The target is the putative pterin-4-alpha-carbinolamine dehydratase of Streptomyces solincola.

Target sequence: MGTLAADEVRHRLETMPGWVSDGAGLSKVFRSESFDMSIDFVVAVAELCVEANHHPDLHVRDKRLVTVVFRTRRYGSVTAVDFDLARRVDALFHRMNAI

Starting minibinder sequence: MEPFVYREPLKVRSERLDEFLERLSRIYSNAPGYPGITVEFEGNPYVILQVDGDMRVLPADSEAAEELLREYRRARSPEEVRELFERYRRR

Predicted starting complex, target first:
């Protein structure tokens, strides 16, 4: 759960399209097919993260745009847990849209 | 203390928004946390907070939502969250 060095953060982001890291944490905007899909996705992300006891901010805008933000407790710090959950959120989104 | 406002329906309502809140309430009732959730629904912005284990919703434009969530993240106790919710509900 420790913070990652800047080079390691950059390296991990290279394999995670759309995720950005800044002083507030790790975030991505997802574009879904409909408002109903956006809501289903938000609920699924919430379920996933409650099980991990790690609670991202979730924002739904313009019906189809969902922003997921993994905020850290330490300013400017990103952790391996943040990246693990971000990858799981990506996989979740892919499953909901690939089938 | 049970302010009646925590149980009253929203002034601006939709069946789909109510369904969303119910789904969130089920998720967070057994594993409480303090998520920052916003939704633009039918052109109207809303902020959703967990207050005493229940998901509550407030209409809030973008600026109000940012301010509210900033304060929500800083709250240290259920009492502070109740006070915050009441302050914004009355706006």

Every structure and every verdict on binding here comes from computation rather than from experiment.

Round 1. When I27G and A31L are introduced into the starting design, our first reference, predicted binding is greatly weakened. In the reference, I27 on the binder's first helix lies against V43, A46, E47 and V50 of a target helix, and A31, in the following loop, also touches target V50. The variant cannot be placed on the target with confidence. Glycine removes a hydrophobic side chain and tends to loosen a helix, while leucine may crowd the space that alanine fills. Either could be responsible, and neither is kept.

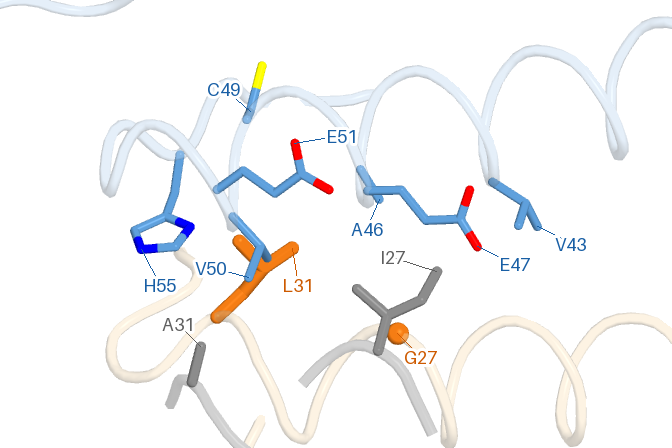
I27G and A31L laid onto the reference pose near target V43, A46, E47 and V50, with old side chains gray, new ones orange and target residues blue. Throughout, dashed lines are the polar contacts of just the one model drawn; the text goes by what most predictions agree on, which may be fewer bonds.

Round 2. The P32E change seems to do little to predicted binding. The proline, in a binder loop, only grazes target H55, whereas the glutamate forms a backbone hydrogen bond to it. The new bond brings no evident advantage, and the reference stands.

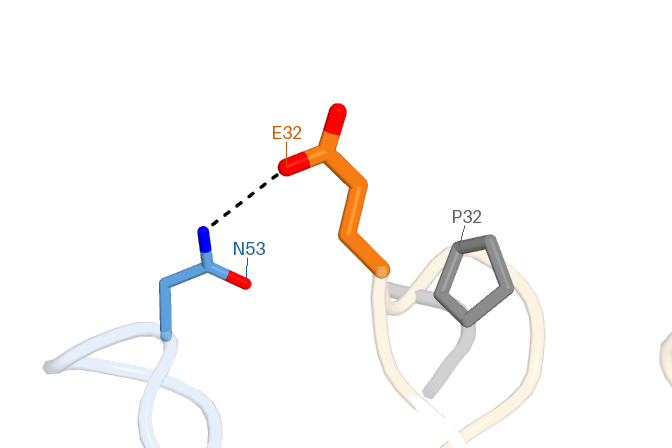
P32E beside target N53.

Round 3. Consider G36D. Relative to the reference, the computed affinity is lowered. G36, on the binder's first strand, hydrogen-bonds through its backbone to target D57 and to the backbone of target L58. Aspartate keeps these bonds but presses a negative charge against D57, which also loses its salt bridge to binder R73. Repulsion probably outweighs the contacts gained elsewhere, with target H59 and target R73. Glycine stays.

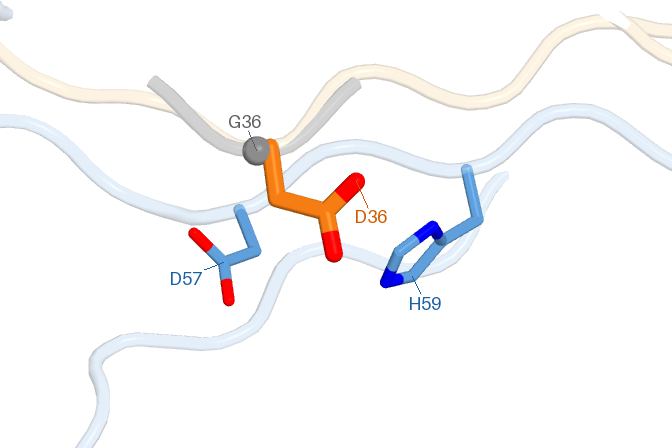
G36D with target D57 and H59.

Round 4. When E40L and L69R enter the reference, modelled binding is much weaker. Binder E40, further along the strand, pairs its backbone with target V60, rests against R61 and hydrogen-bonds to the backbone of D62, despite that residue's like charge. L69, in the binder's second helix, scarcely reaches target H59. The variant has no reliable docked arrangement, so we cannot tell which change does the damage. Both are dropped.

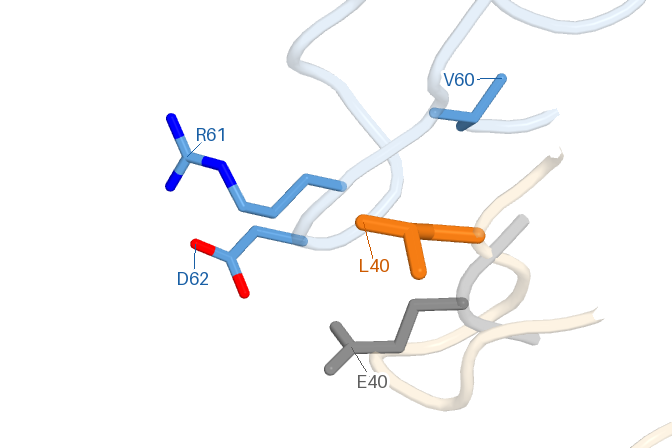
E40L with target V60, R61 and D62.

Round 5. The V39W and F41Y changes seem to hurt predicted binding badly. Both strand positions keep their partners: residue 39 still contacts target F35 and V60, and residue 41 still contacts F35. Further back, however, binder G36 loses its hydrogen bonds to target D57 and L58. One reading is that the added bulk levers the strand away, so that a local change is paid for several residues off. The pair is not carried forward.

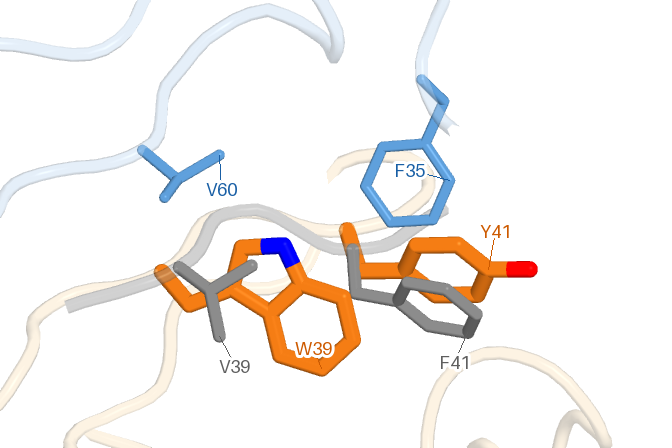
V39W and F41Y with target F35 and V60.

Round 6. Consider E40D. The expected affinity falls far below that of the reference, and no trustworthy complex emerges. Aspartate has the charge of glutamate but is one methylene shorter, so negative charge alone is evidently not enough. Reach toward target R61 and D62 may matter, although there are no new contacts to check this against. E40 is retained.

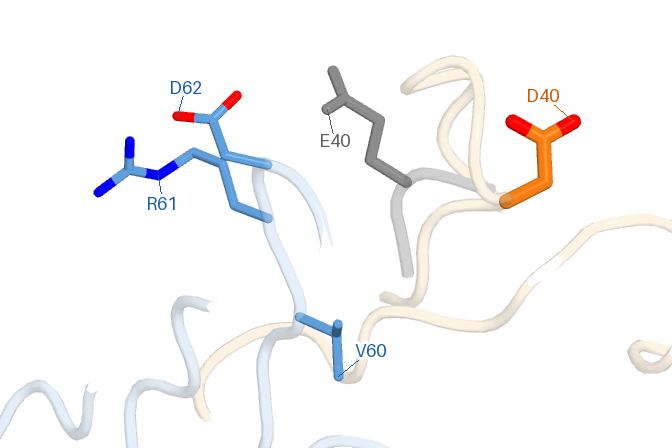
E40D laid onto the reference pose, with target V60, R61 and D62.

Round 7. When E40W is introduced, predicted binding is sharply weakened. Tryptophan preserves the backbone pairing with target V60 but gives up the contacts with R61 and D62. The binder shifts, its G36 losing the bond to target D57 and its V39 the contact with target V60. A large ring appears to be a poor substitute for a flexible polar chain here, and the reference is unchanged.

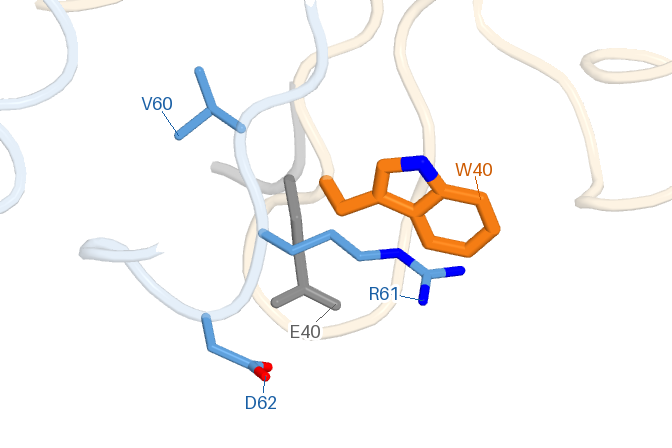
E40W with target V60, R61 and D62.

Round 8. The I37V and L69M changes seem to hurt computed binding. On the binder's strand, valine settles against target L58, which isoleucine only brushes, while residue 69 trades a glancing contact with target H59 for one with D57. Binder R73 gains hydrogen bonds to the backbone of target H55 and P56 but leaves target R71, and binder G36 loses its bond to D57. These mixed contacts single out neither change, and both are set aside.

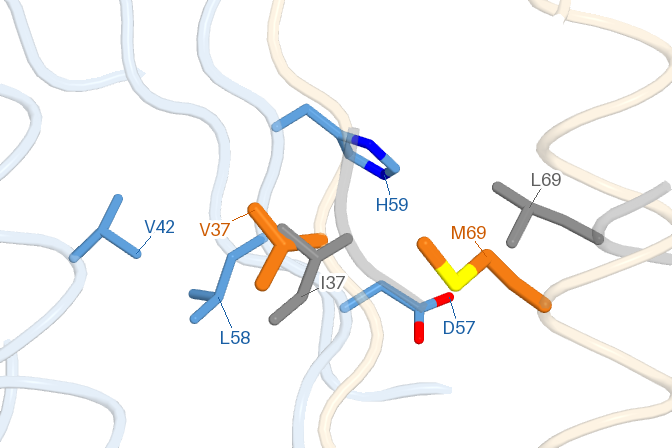
I37V and L69M with target V42, D57, L58 and H59.

Round 9. Consider I27Y with V39Y. Relative to the reference, predicted affinity is greatly lowered. The original aliphatic side chains fit against the target helix around A46 and against target F35 and V60, respectively. With tyrosines there, the binder's position becomes uncertain. The rings may be too large or too polar for one or both sites, and neither is adopted.

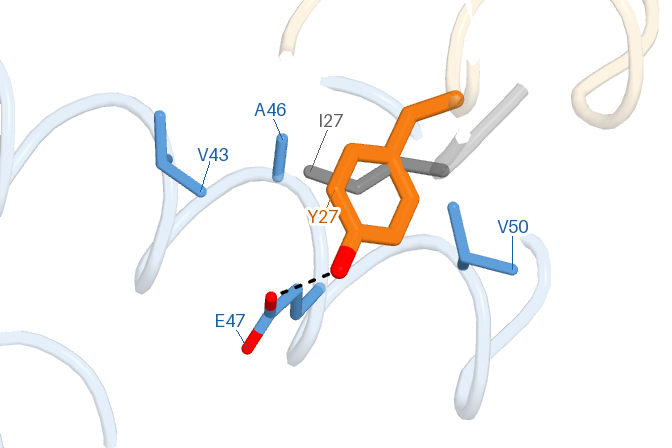
I27Y with target V43, A46, E47 and V50.

Round 10. When R23Y is made in the reference, binding is predicted to be far weaker. R23, on the binder's first helix, forms a salt bridge with target D40 and leans on V43. Tyrosine keeps the V43 contact but replaces the bridge with a hydrogen bond to target E47. The binder moves, and its I27 comes off target V50. The salt bridge may therefore help hold the helix in register. Arginine stays.

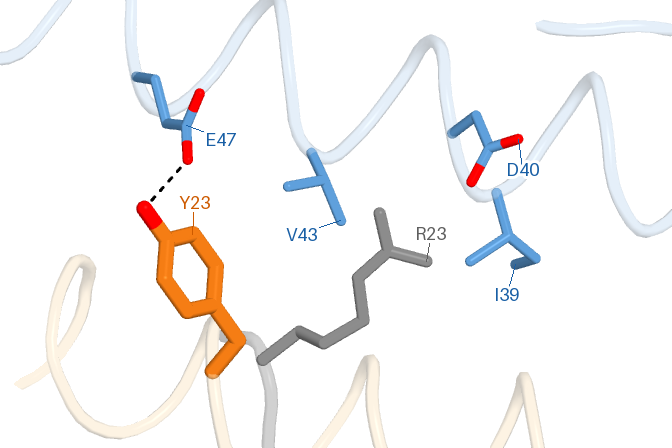
R23Y with target I39, D40, V43 and E47.

Round 11. The F20V and E40P changes seem to hurt modelled binding severely, leaving no dependable placement. In the reference, F20 on the first helix covers target I39, V42 and V43, a patch that valine is probably too small to fill. Proline lacks the backbone NH used in strand pairing, which could disturb the link to target V60. Since other changes at binder position 40 are costly alone, the share due to F20V is unknown. Both are discarded.

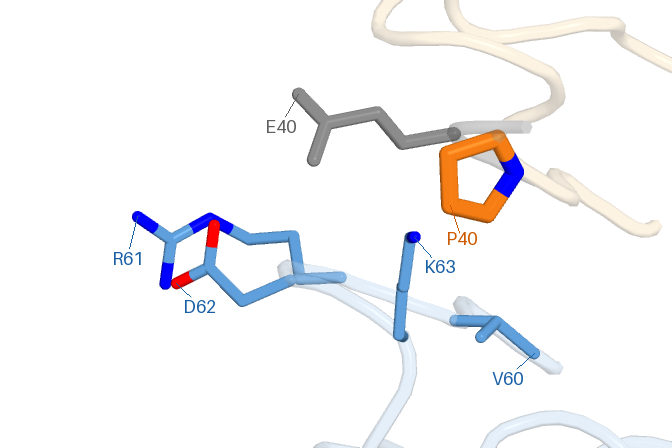
E40P with target V60, R61, D62 and K63.

Round 12. Consider D18E with E42D. Computed affinity is neither clearly raised nor lowered. Binder residue 18 is in the first helix and residue 42 is in a loop, and neither has a lasting target contact before or after. Swaps that preserve charge outside the interface would be expected to matter little. The reference remains the starting design.

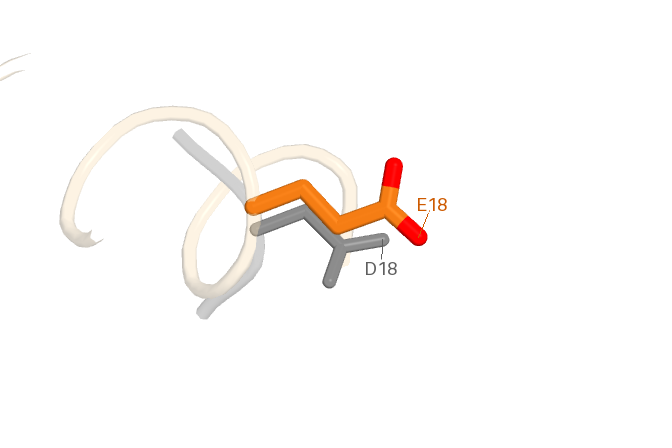
D18E, with no target residue near enough to draw.

Round 13. When G36M is introduced, predicted binding is left essentially unchanged. Methionine keeps the backbone pairing with target L58 and lies against D57 instead of hydrogen-bonding to it. Binder F41 gains contact with target I39, and binder R73 loses its salt bridge to D57. G36D loses that bridge too, so its penalty more likely reflects charge than the broken bridge or the mere presence of a side chain. Methionine is not adopted.

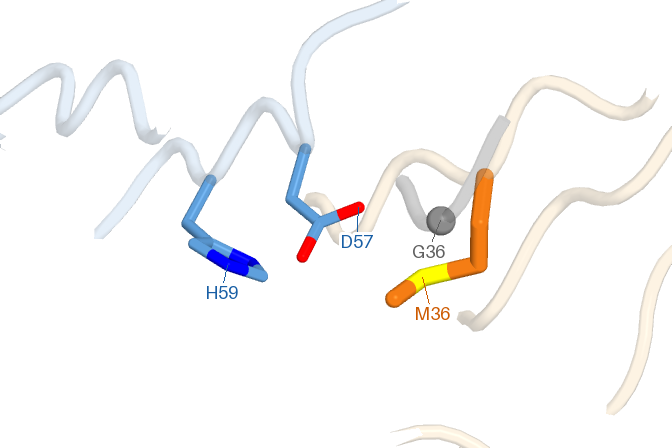
G36M with target D57 and H59.

Round 14. The E40R change seems to hurt predicted binding greatly. Because binder E40 sits near target D62, reversing its charge could in principle turn repulsion into attraction. Yet the variant finds no convincing fit on the target, so simple charge pairing does not describe this position. Glutamate stays.

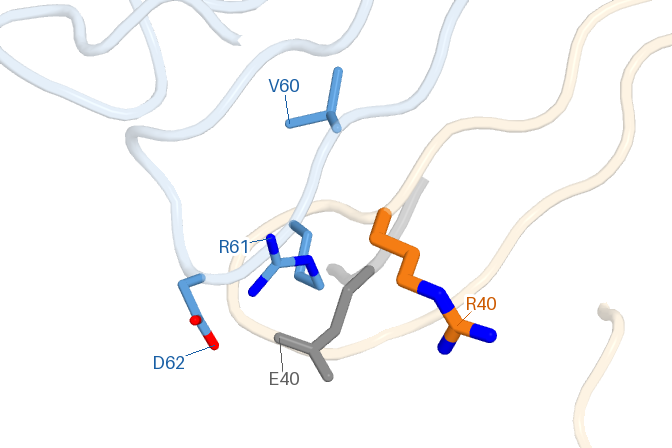
E40R laid onto the reference pose, with target V60, R61 and D62.

Round 15. Consider P35N. Relative to the reference, predicted affinity is raised. Proline, early in the binder's strand, only skims target P56 and D57. Asparagine rests against target H55 and hydrogen-bonds to the backbone of P56. Binder Y34 now meets target R73, and binder Y72 touches and hydrogen-bonds to target D57. In exchange, binder E40 loses its hydrogen bonds to target V60 and D62, and binder R73 its salt bridge. A more flexible residue that can donate hydrogen bonds plausibly seats this end of the strand better against the target loop. This variant becomes the reference.

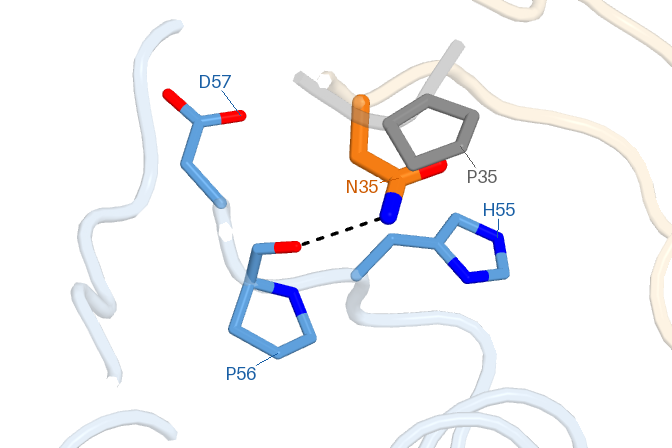
P35N with target H55, P56 and D57.

Round 16. When P32E and A64L are added to the new reference, predicted binding is improved. Binder loop residue 32 makes a backbone hydrogen bond to target H55 both before and after, and residue 64, in the second helix, has no persistent target contact in either form. The contacts thus do not explain the gain. P32E is neutral in round 2, but that design lacks N35, so neither change can be credited alone. Both are carried forward.

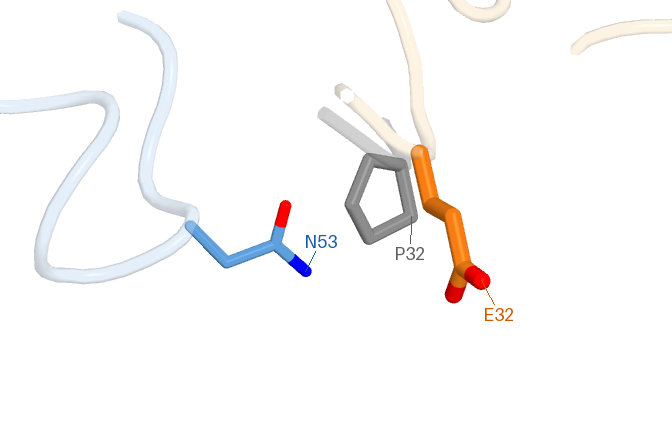
P32E in the design carrying N35, beside target N53.

The best design overall carries P32E, P35N and A64L. It is predicted to bind far better than the start, and its interface is modelled with confidence.

Final sequence: MEPFVYREPLKVRSERLDEFLERLSRIYSNAEGYNGITVEFEGNPYVILQVDGDMRVLPADSELAEELLREYRRARSPEEVRELFERYRRR

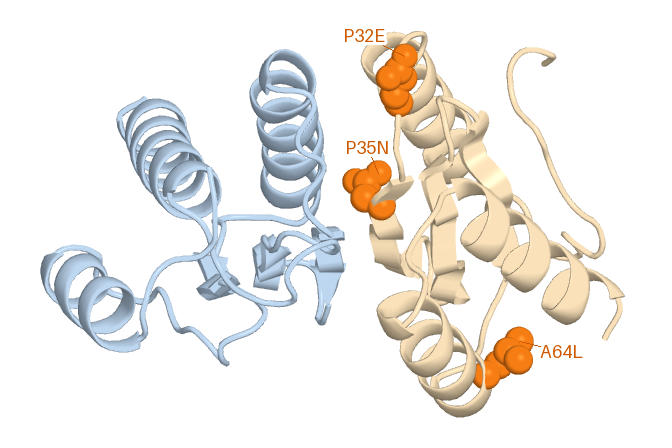
The whole final complex, with the target pale blue, the binder pale orange and the side chains that differ from the start as orange spheres.

The predictions favor a binder that lays a helix on the target's hydrophobic helical face and pairs a strand with the target's strand. On the binder's helix, aromatic or aliphatic side chains at F20, I27 and Y28 cover target I39, V42, V43, A46 and V50, while positively charged R16 and R23 meet target D36 and D40. On the binder's strand, the backbones of G36 and T38 pair with target L58 and V60, and hydrophobic I37, V39 and F41 cover those residues along with target F35 and I39. A small polar residue at binder position 35 suits the target's H55 and P56 loop, with binder Y34 and Y72 reaching target R73 and D57.

The predictions disfavor a negative charge at binder position 36 and tyrosine in place of R23. They also favor keeping E40: every variant that replaces it fares far worse, although it makes no steady contact in the final complex and its role remains unclear. On the less certain evidence of paired changes, they argue against shrinking F20, putting glycine or tyrosine at binder position 27, or placing a large ring at position 39.